# Design review: a minibinder against Arabidopsis thaliana chloroplastic pyridoxal reductase (PLR1)

Target sequence: CSNNTSNITTFKPLKLPLFWPWQKVKMGPLSVSPMGFGTWAWGNQLLWGYQTSMDDQLQQAFELALENGINLFDTADSYGTGRLNGQSERLLGKFIKESQGLKGKQNEVVVATKFAAYPWRLTSGQFVNACRASLDRLQIDQLGIGQLHWSTASYAPLQELVLWDGLVQMYEKGLVRAVGVSNYGPQQLVKIHDYLKTRGVPLCSAQVQFSLLSMGKEQLEIKSICDELGIRLISYSPLGLGMLTGKYSSSKLPTGPRSLLFRQILPGLEPLLLALSEIAKKRGKTMPQVAINWCICKGTVPIPGIKSVRHVEDNLGALGWKLTNDEQLQLEYAAKESPKSMIQNIFQTR

Starting binder sequence: MKIRVEIRVETDDPEVLRYIALLIKWLVEEISKKYGVKVEVEIEERDGELRIRVEIEGDNPEALEKALEELLFRIMYLALELGAEVEIRIERE

Modelled complex:
């Protein structure tokens, strides 16, 4: 043969899988899928329409997520309304225990839960006991991540120091593999990071409302601090409680209390929703898939909710590809041109 | 110019219910200060339920609507975080 070097077939490199579930991201000592799932809806009857008749479908949705490489599931000890208090944790624990794919491997799921900063949790021992109660409901021996659900700095700063010590004790006792916080603003995030660092406890995650509807100056500052300090930001409400789905309009509102929020906000979102729709059509994706992919592009781990098998199937389509830089800028510009956005959680601090 | 908001919150845990009442009282005071509007709140507690009546009053319609918007968002997230059921009705004068 006369042309050995010319016989080499030149490929364009495969577009390496971008955000495939097996391409885990670091979250302190943990490796998690680039997207997780939240269990807010599990036990919430009025706001999310939960009924116990849905449990089999939720279990199937959980199994589908696992089969597709999702290993991060976020819950909280306060999830579940009325007599269903704690039901979110109980369901997650049940689904983990009953999973045939996890038999003997239940510890490969990263369970993240949150402990409410109730005013009656006044000692570090009480906070550790909240963690033990969560472990009992979940029927597991150790959490992946134990999270303080919100800061008490605004009204009970001495309580907050006690809760921080409780996180230290949870870690030192081996009840959690890592610790995190939720709803912490930029100032409090730096403070707890420094507090935990001097005690040898790395802060692995910070969870805040982050989306194309929640990316204002303060949320971007939180993201920047997370990047600088090696903290993984977990994005909750990545779809703006459904506003970014394209399912609703001024003449087609969701049922229940969300309709009031949608009436106030949705009319001002046309530029963003159009940009989402255009990019979704161009990429052969859905608007939710584009919105979630954007969160992943920003280096966050979004946790959309599990409500049905169909919703999990759609959300999984956010993985395996990446918005171009130009597409990201287009979405961000359209979001900034929107006259209003999501307001932060009552619990988010400075 | 007045906006009246009726909020019904339900949970089985009376300690959580009282905590929600405290948070809403705090919230309406913060909203009043932030937007320069007059806010009056009445809270009634019945077995497992709070009925909250908020009246927001002021001369600037834009400030009233921003106050309402913040109230709605914050109550929605409060219910999500604490596992409470919520219903909201709004009446504009």
């Amino acid at each position: 043969c006369s042309n050995n070097t010319s016989n080499i077939t030149t490929f364009k490199p495969l577009k390496l899988p971008l955000f495939w579930p097996w391409q885990k991201v670091k979250m302190g000592p943990l490796s998690v899928s680039p997207m997780g799932f939240g269990t807010w809806a599990w036990g919430n009857q009025l706001l999310w329409g939960y009924q116990t008749s849905m449990d089999d479908q939720l279990q199937q949705a959980f199994e589908l997520a696992l089969e597709n490489g999702i290993n991060l599931f976020d819950t909280a000890d306060s999830y579940g309304t009325g007599r269903l208090n704690g039901q979110s944790e109980r369901l997650l624990g049940k689904f983990i225990k009953e999973s045939q794919g996890l038999k003997g491997k239940q510890n490969e799921v990263v369970v993240a839960t949150k402990f409410a900063a109730y005013p009656w949790r006044l000692t570090s021992g009480q906070f550790v006991n909240a963690c033990r109660a969560s472990l009992d409901r979940l029927q597991i021996d150790q959490l992946g991540i134990g999270q303080l659900h919100w800061s008490t700095a605004s009204y009970a700063p001495l309580q907050e120091l006690v809760l921080w010590d409780g996180l230290v004790q949870m870690y030192e006792k081996g009840l959690v593999r890592a610790v995190g916080v939720s709803n912490y603003g930029p100032q409090q995030l730096v403070k707890i990071h420094d507090y935990l660092k001097t005690r040898g406890v790395p802060l692995c995650s910070a969870q805040v409302q982050f989306s194309l509807l929640s990316m204002g100056k303060e949320q971007l500052e939180i993201k920047s601090i997370c990047d600088e300090l090696g903290i993984r930001l977990i994005s909750y409400s990545p779809l703006g409680l459904g506003m970014l789905t394209g399912k609703y309009s001024s003449s087609k509102l969701p049922t229940g209390p969300r309709s009031l929020l949608f009436r106030q906000i949705l009319p001002g979102l046309e530029p963003l929703l159009l940009a989402l729709s255009e990019i979704a059509k161009k990429r052969g994706k859905t608007m939710p898939q584009v919105a979630i992919n954007w969160c992943i592009c920003k280096g966050t781990v979004p946790i959309p909710g599990i409500k049905s098998v169909r919703h999990v199937e759609d959300n999984l389509g956010a993985l395996g590809w990446k918005l171009t830089n130009d597409e990201q800028l287009q979405l961000e510009y359209a979001a900034k041109e929107s006259p209003k956005s999501m307001i932060q959680n009552i619990f988010q601090t400075r | 110019m007045k906006i009246r908001v009726e909020i019904r919150v339900e949970t089985d845990d009376p300690e959580v219910l009282r905590y929600i009442a405290l948070l809403i009282k705090w919230l309406v005071e913060e909203i009043s200060k932030k937007y320069g509007v007059k806010v009056e709140v009445e809270i009634e507690e019945r077995d497992g339920e709070l009925r909250i009546r908020v009246e927001i009053e002021g001369d600037n319609p834009e400030a009233l609507e921003k106050a309402l918007e913040e109230l709605l968002f914050r109550i929605m997230y409060l219910a999500l975080e604490l596992g409470a059921e919520v219903e909201i009705r709004i009446e504009r004068e």

All structures and binding effects here were computed, so read them as predictions rather than measurements.

## Trial 1: T11S and F73W

Binder T11, in a loop, had no persistent target contact, while F73, on helix 2, rested against target L261, I265, M342 and I343. Our calculations indicated that T11S with F73W was roughly neutral toward complex formation, and the starting design remained the baseline.

S11 stayed unengaged. W73 additionally reached target L241 and M243, but binder Y77 lost L241, suggesting that the larger ring mostly redistributed packing.

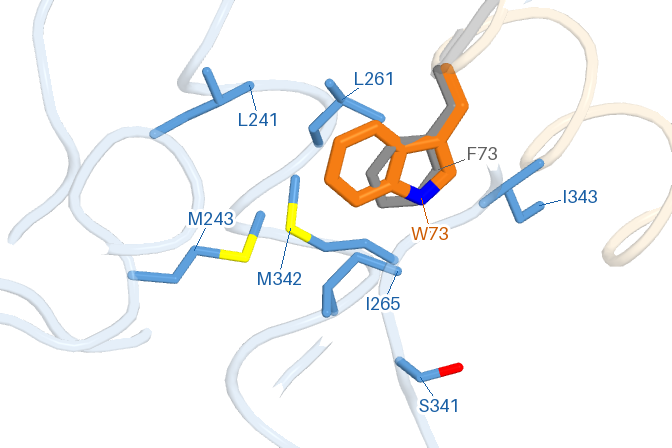
F73W near target L241, M243, L261 and M342, with the old side chain gray, the new one orange and target residues blue. Each close-up shows one of several predicted models, with close polar atoms joined by dashes; the text counts only contacts that most of the models share.

## Trial 2: T11S and Y77W

T11S was next paired with Y77W on helix 2. The tyrosine had hydrogen-bonded to target Q209 and S237 and nestled among Y236, L241, M342 and N345. Binding-wise, the variant was predicted to be essentially unchanged, and it was not kept.

W77 gave up both hydrogen bonds and some packing but bonded to the backbone of target I343, which may have compensated.

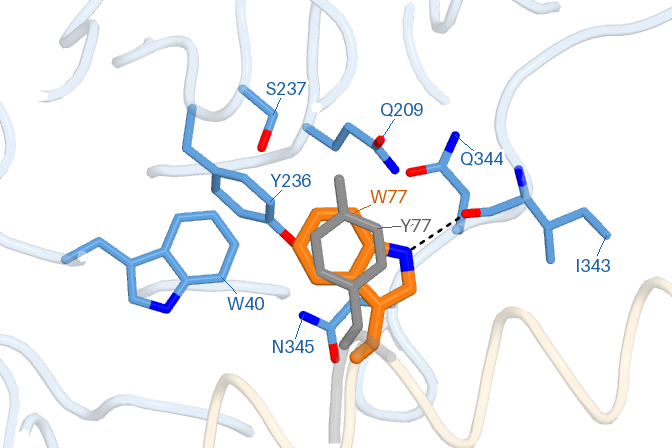
Y77W with target Q209, Y236, S237 and I343.

## Trial 3: T11S and L80W

Binder L80, on helix 2, lay against target L47 and W48. The binder with T11S and L80W was a weaker predicted hit than the baseline and was set aside.

W80 touched target W40 and L47, while binder M76 shifted from target L47 to L260 and binder D12 and E69 lost contacts. The rigid indole may have been too bulky to fit without disturbing the interface.

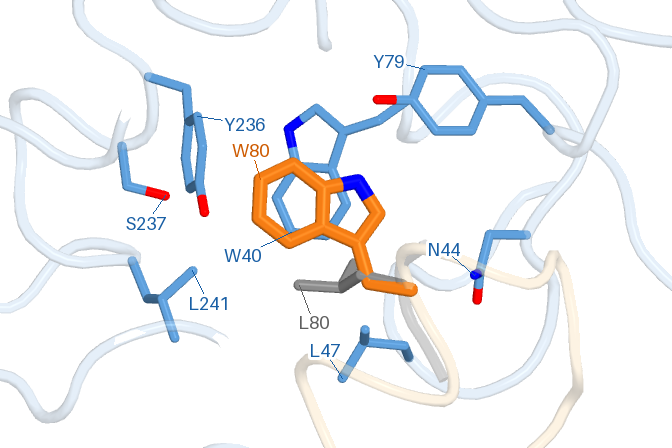
L80W with target W40, L47 and Y236.

## Trial 4: L82H and E85Y

Binder L82, on helix 2, touched target W150, and E85, on strand 4, met target L46 and hydrogen-bonded to T81. After L82H and E85Y, the binder was predicted to hold the target far more loosely than the baseline did, and both were dropped.

The complex could not be modeled reliably, leaving no contacts to interpret. A polar histidine or a bulky tyrosine could each have been responsible.

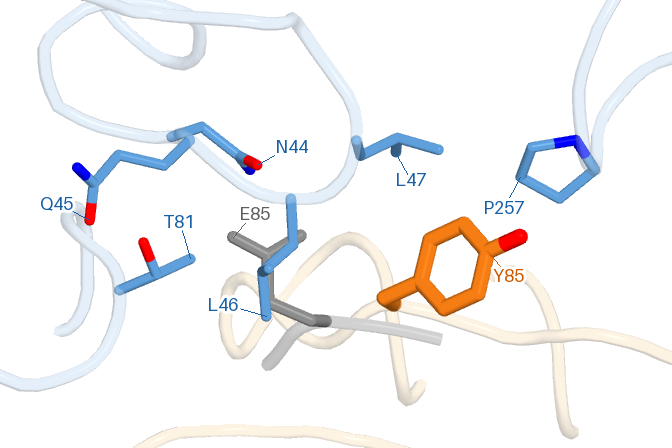
E85Y with target Q45, L46 and T81.

## Trial 5: T11S and L80R

Alongside T11S, arginine replaced binder L80, the neighbor of target L47 and W48. With these substitutions, the complex was expected to form slightly more readily, and both entered the baseline.

R80 lay against target W40 and Y236, and binder M76 gained target R258. A flexible cation can pair well with aromatic rings, which may explain the small gain, since S11 still had no lasting partner.

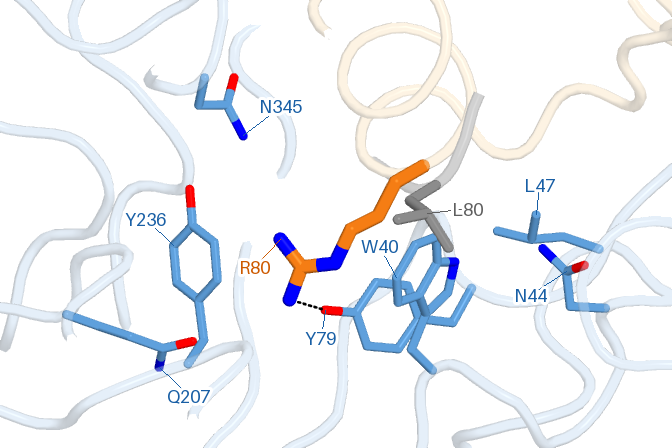
L80R with target W40, Y79 and Y236.

## Trial 6: E70A and R80L

On helix 2, binder E70 touched target I343, and binder R80 touched target W40 and Y236. Taken together, E70A and R80L appeared about binding-neutral in the models, and the baseline stood.

A70 only grazed target I343, and L80 settled against target W40, L47 and W48. Binder R74 lost its bond to the target N345 backbone, perhaps offset by new packing between binder Y77 and target W40.

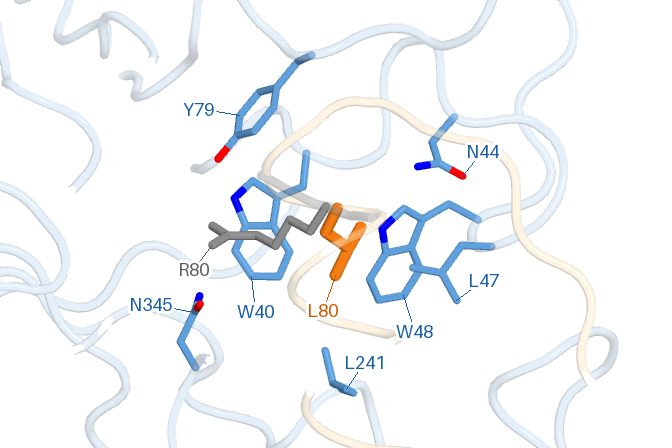
R80L with target W40, L47 and W48.

## Trial 7: F73Y and R80L

F73Y added a hydroxyl to the ring lying against target L261, M342 and I343, while R80L again removed the arginine. Our calculations indicated that the pair disfavored complex formation, and it was discarded.

Y73 hydrogen-bonded to target Q209 and the I343 backbone, but binder E69 and L72 lost target Q264 and L261, respectively. The new bonds may not have repaid the cost of burying a hydroxyl, though R80L could have contributed.

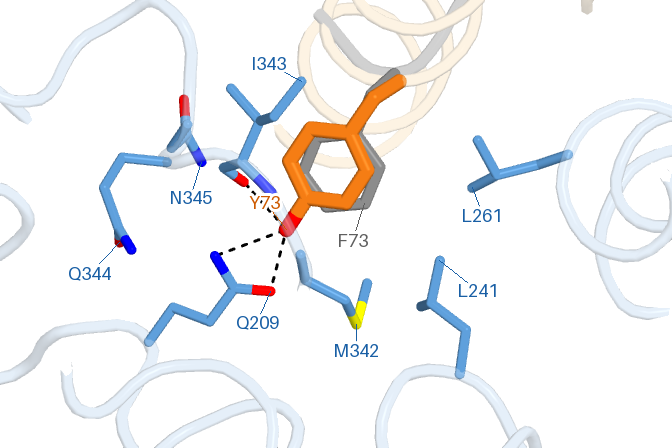
F73Y with target Q209, L261, M342 and I343.

## Trial 8: E69Q and R80L

R80L was now combined with E69Q on helix 2, where the glutamate had touched target Q264 and I265 and formed a salt bridge with K340. Predicted binding was impaired, so neither substitution was kept.

Q69 met target I265 and I343 without the salt bridge, and binder R92 lost its hydrogen bond to target Q264. The missing charge plausibly mattered, although it was not tested alone.

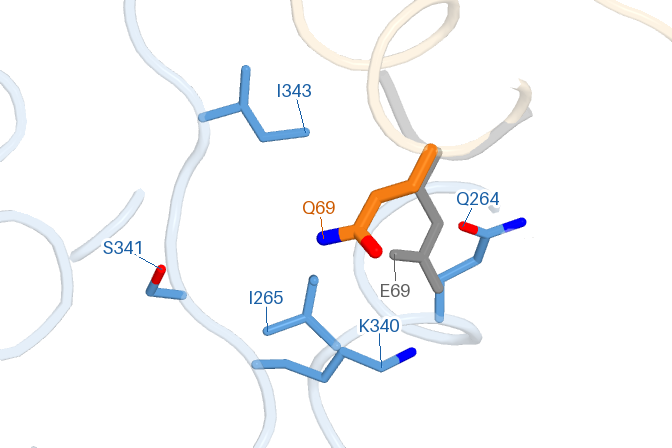
E69Q with target Q264, I265 and K340.

## Trial 9: E15R and E85D

Binder E15, on helix 1, leaned on target W120. Binder E85 touched target Q45 and hydrogen-bonded to T81 and the L46 backbone. With E15R and E85D, the binder was a stronger predicted hit and became the baseline.

R15 still met target W120, and D85 kept both hydrogen bonds while losing target Q45. Arginine may suit the indole better, and aspartate may make the same bonds with less flexibility to lose, but neither effect was isolated.

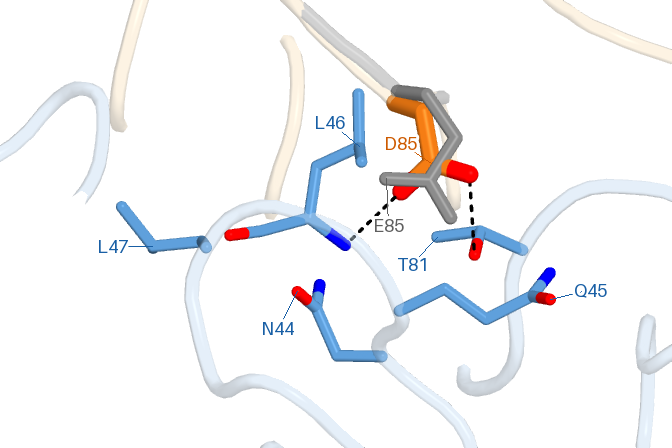
E85D with target Q45, L46 and T81.

## Trial 10: R74K

Binder R74, on helix 2, hydrogen-bonded to the backbone of target Q344 and N345 and touched I346. After R74K, the modeled binder held on about as tightly as the baseline, which kept its arginine.

K74 retained only the I346 contact, while binder Y19 gained packing with target Y118 and W150. The backbone bonds seemed either dispensable or compensated for.

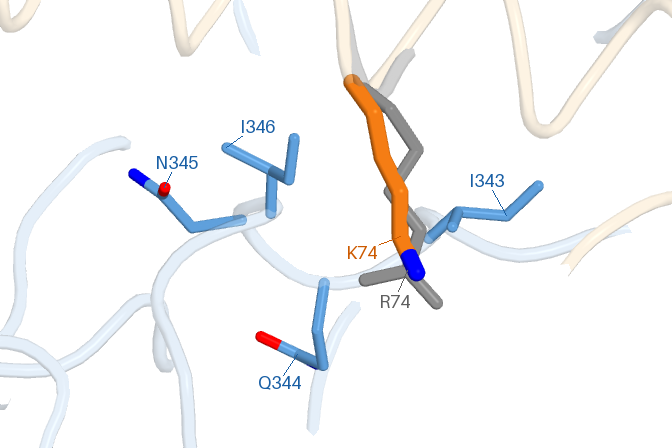
R74K with target Q344, N345 and I346.

## Trial 11: V16L, L27M, E49K and E70M

On helix 1, binder V16 touched target Y118 and W120, and L27 touched target I346. Binder E70 met target I343, while E49, on strand 3, had no regular partner. With all four substitutions, the complex was expected to form about as readily, and none was adopted.

Both methionines preserved the existing contacts, K49 stayed unengaged, and L16 only brushed the target's rings. Gains at binder Y19 and W26 may have balanced losses at D12 and E69.

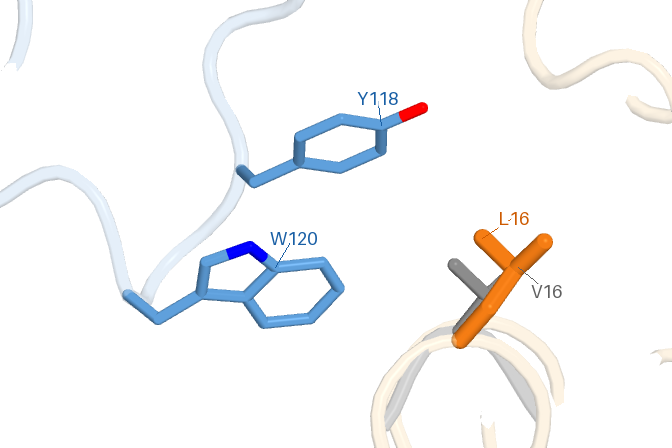
V16L with target Y118 and W120.

## Trial 12: E70M, M76L, R80I and A84S

On helix 2, binder E70 touched target I343, and M76 touched target L47, P257 and L261. Binder R80 sat among target W40, Y79 and Y236, bonding to Y79 but lying near the positive K114. Binder A84, in a loop, skimmed target T81. Together, the four substitutions appeared to favor modeled binding slightly, and all joined the baseline.

I80 packed against target W40 and L47, L76 kept target P257 and L261, and M70 and S84 matched their predecessors' contacts. Relief of charge repulsion may have outweighed the lost hydrogen bonding, but no single substitution could be credited.

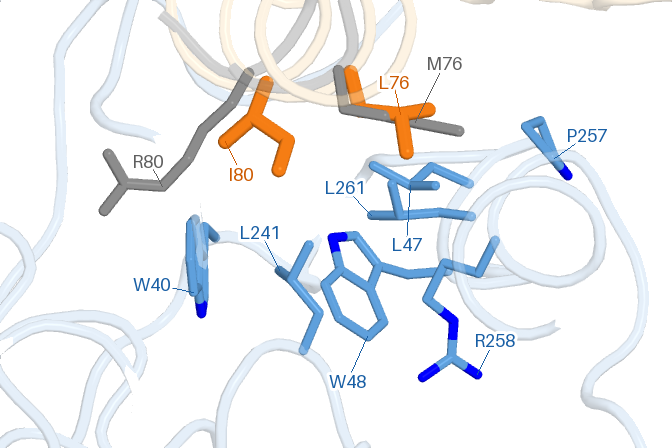
R80I and M76L with target W40, L47, P257 and L261.

## Trial 13: L27M, R74K and L78I

All three binder residues bordered target I346, L27 only marginally. R74 also bonded to the target Q344 backbone, and L78, on helix 2, touched target F347. Our calculations indicated that the substitutions were roughly neutral, and the baseline stood.

M27 engaged target I346 more fully, K74 kept the backbone bond, and I78 lost target F347. These small packing changes may have canceled out.

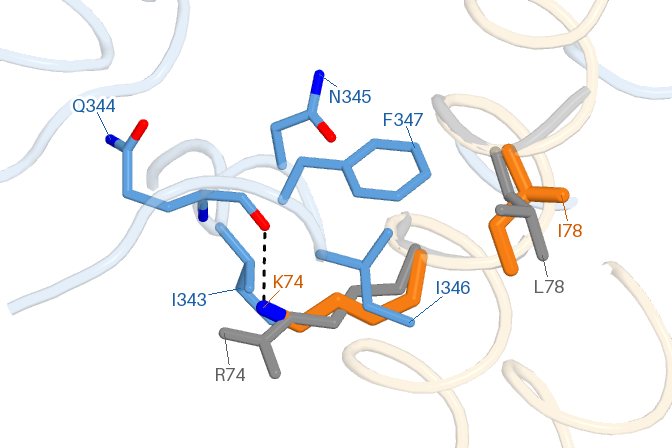
R74K and L78I with target Q344, I346 and F347.

## Trial 14: F73Q and S84Q

Binder F73 lay among target L261, I265, M342 and I343, while binder S84 hardly reached target T81. Predicted binding of the double glutamine variant was about unchanged, and it was not retained.

Q73 lost target I265 but kept the other partners and bonded to the I343 backbone, suggesting that a ring was not essential. Binder Q84 remained peripheral.

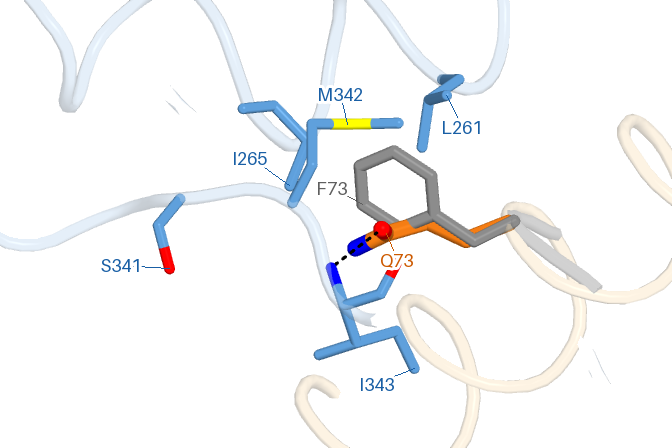
F73Q with target L261, I265, M342 and I343.

## Trial 15: D12Q and G83Q

Both positions lay in binder loops. D12 touched target G82 and bonded to the R83 backbone, while binder G83 lightly brushed target S78, G80, T81 and G82. The binder with D12Q and G83Q was a weaker predicted hit and was set aside.

Q83 hydrogen-bonded to target N44 and the G80 backbone, but Q12 lost target R83, and binder V16, L72 and L76 each lost a partner. The lost bond or crowding by the new side chain may have outweighed the gains.

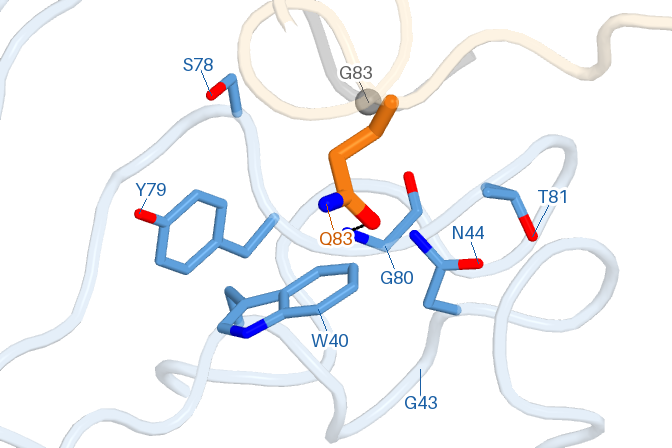
G83Q with target N44, S78, Y79, G80 and T81.

## The final design and what the target wants

The best design came from trial 12 and differed from the start by T11S, E15R, E70M, M76L, L80I, A84S and E85D. It was predicted to bind far better than the start, with a confidently modeled interface.

Final sequence: MKIRVEIRVESDDPRVLRYIALLIKWLVEEISKKYGVKVEVEIEERDGELRIRVEIEGDNPEALEKALEMLLFRILYLAIELGSDVEIRIERE

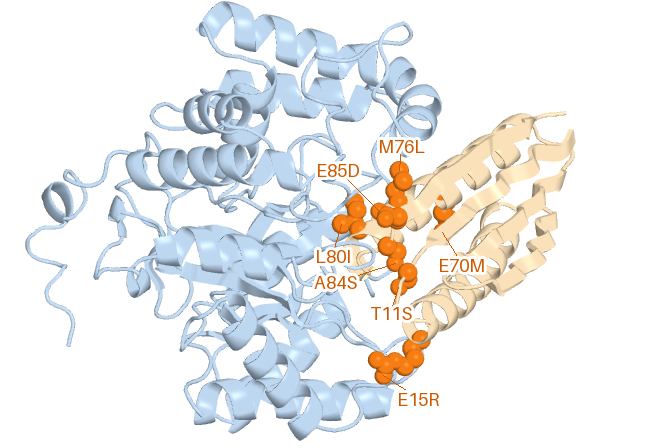
The final complex, with the target pale blue, the binder pale orange and side chains that differ from the start as orange spheres.

Binder helix 2 carried most of the interface. The predictions favored designs with nonpolar side chains at 72, 73 and 76 around target L261, at 78 against target I346 and F347, and at 82 against target W150. Among these sat polar anchors: binder E69 paired with target K340, Y77 bonded to target Q209 and S237, and the untested E81 bonded to target H149, N183 and N345. At binder position 80, arginine and then isoleucine each accompanied a slight gain.

Around that helix, the favored design placed R15, V16 and Y19 on the target's aromatic patch of Y118, W120, W150 and Y155. Aspartates at binder positions 12 and 85 bonded to target loop backbones. Binder positions 70 and 74 tolerated change, 73 accepted tryptophan or glutamine, and 77 accepted tryptophan.

The predictions argued against tryptophan at 80, F73Y or E69Q alongside R80L, D12Q with G83Q, and above all L82H with E85Y. They favored preserving the existing fit over adding hydrogen bonds at the expense of neighboring contacts.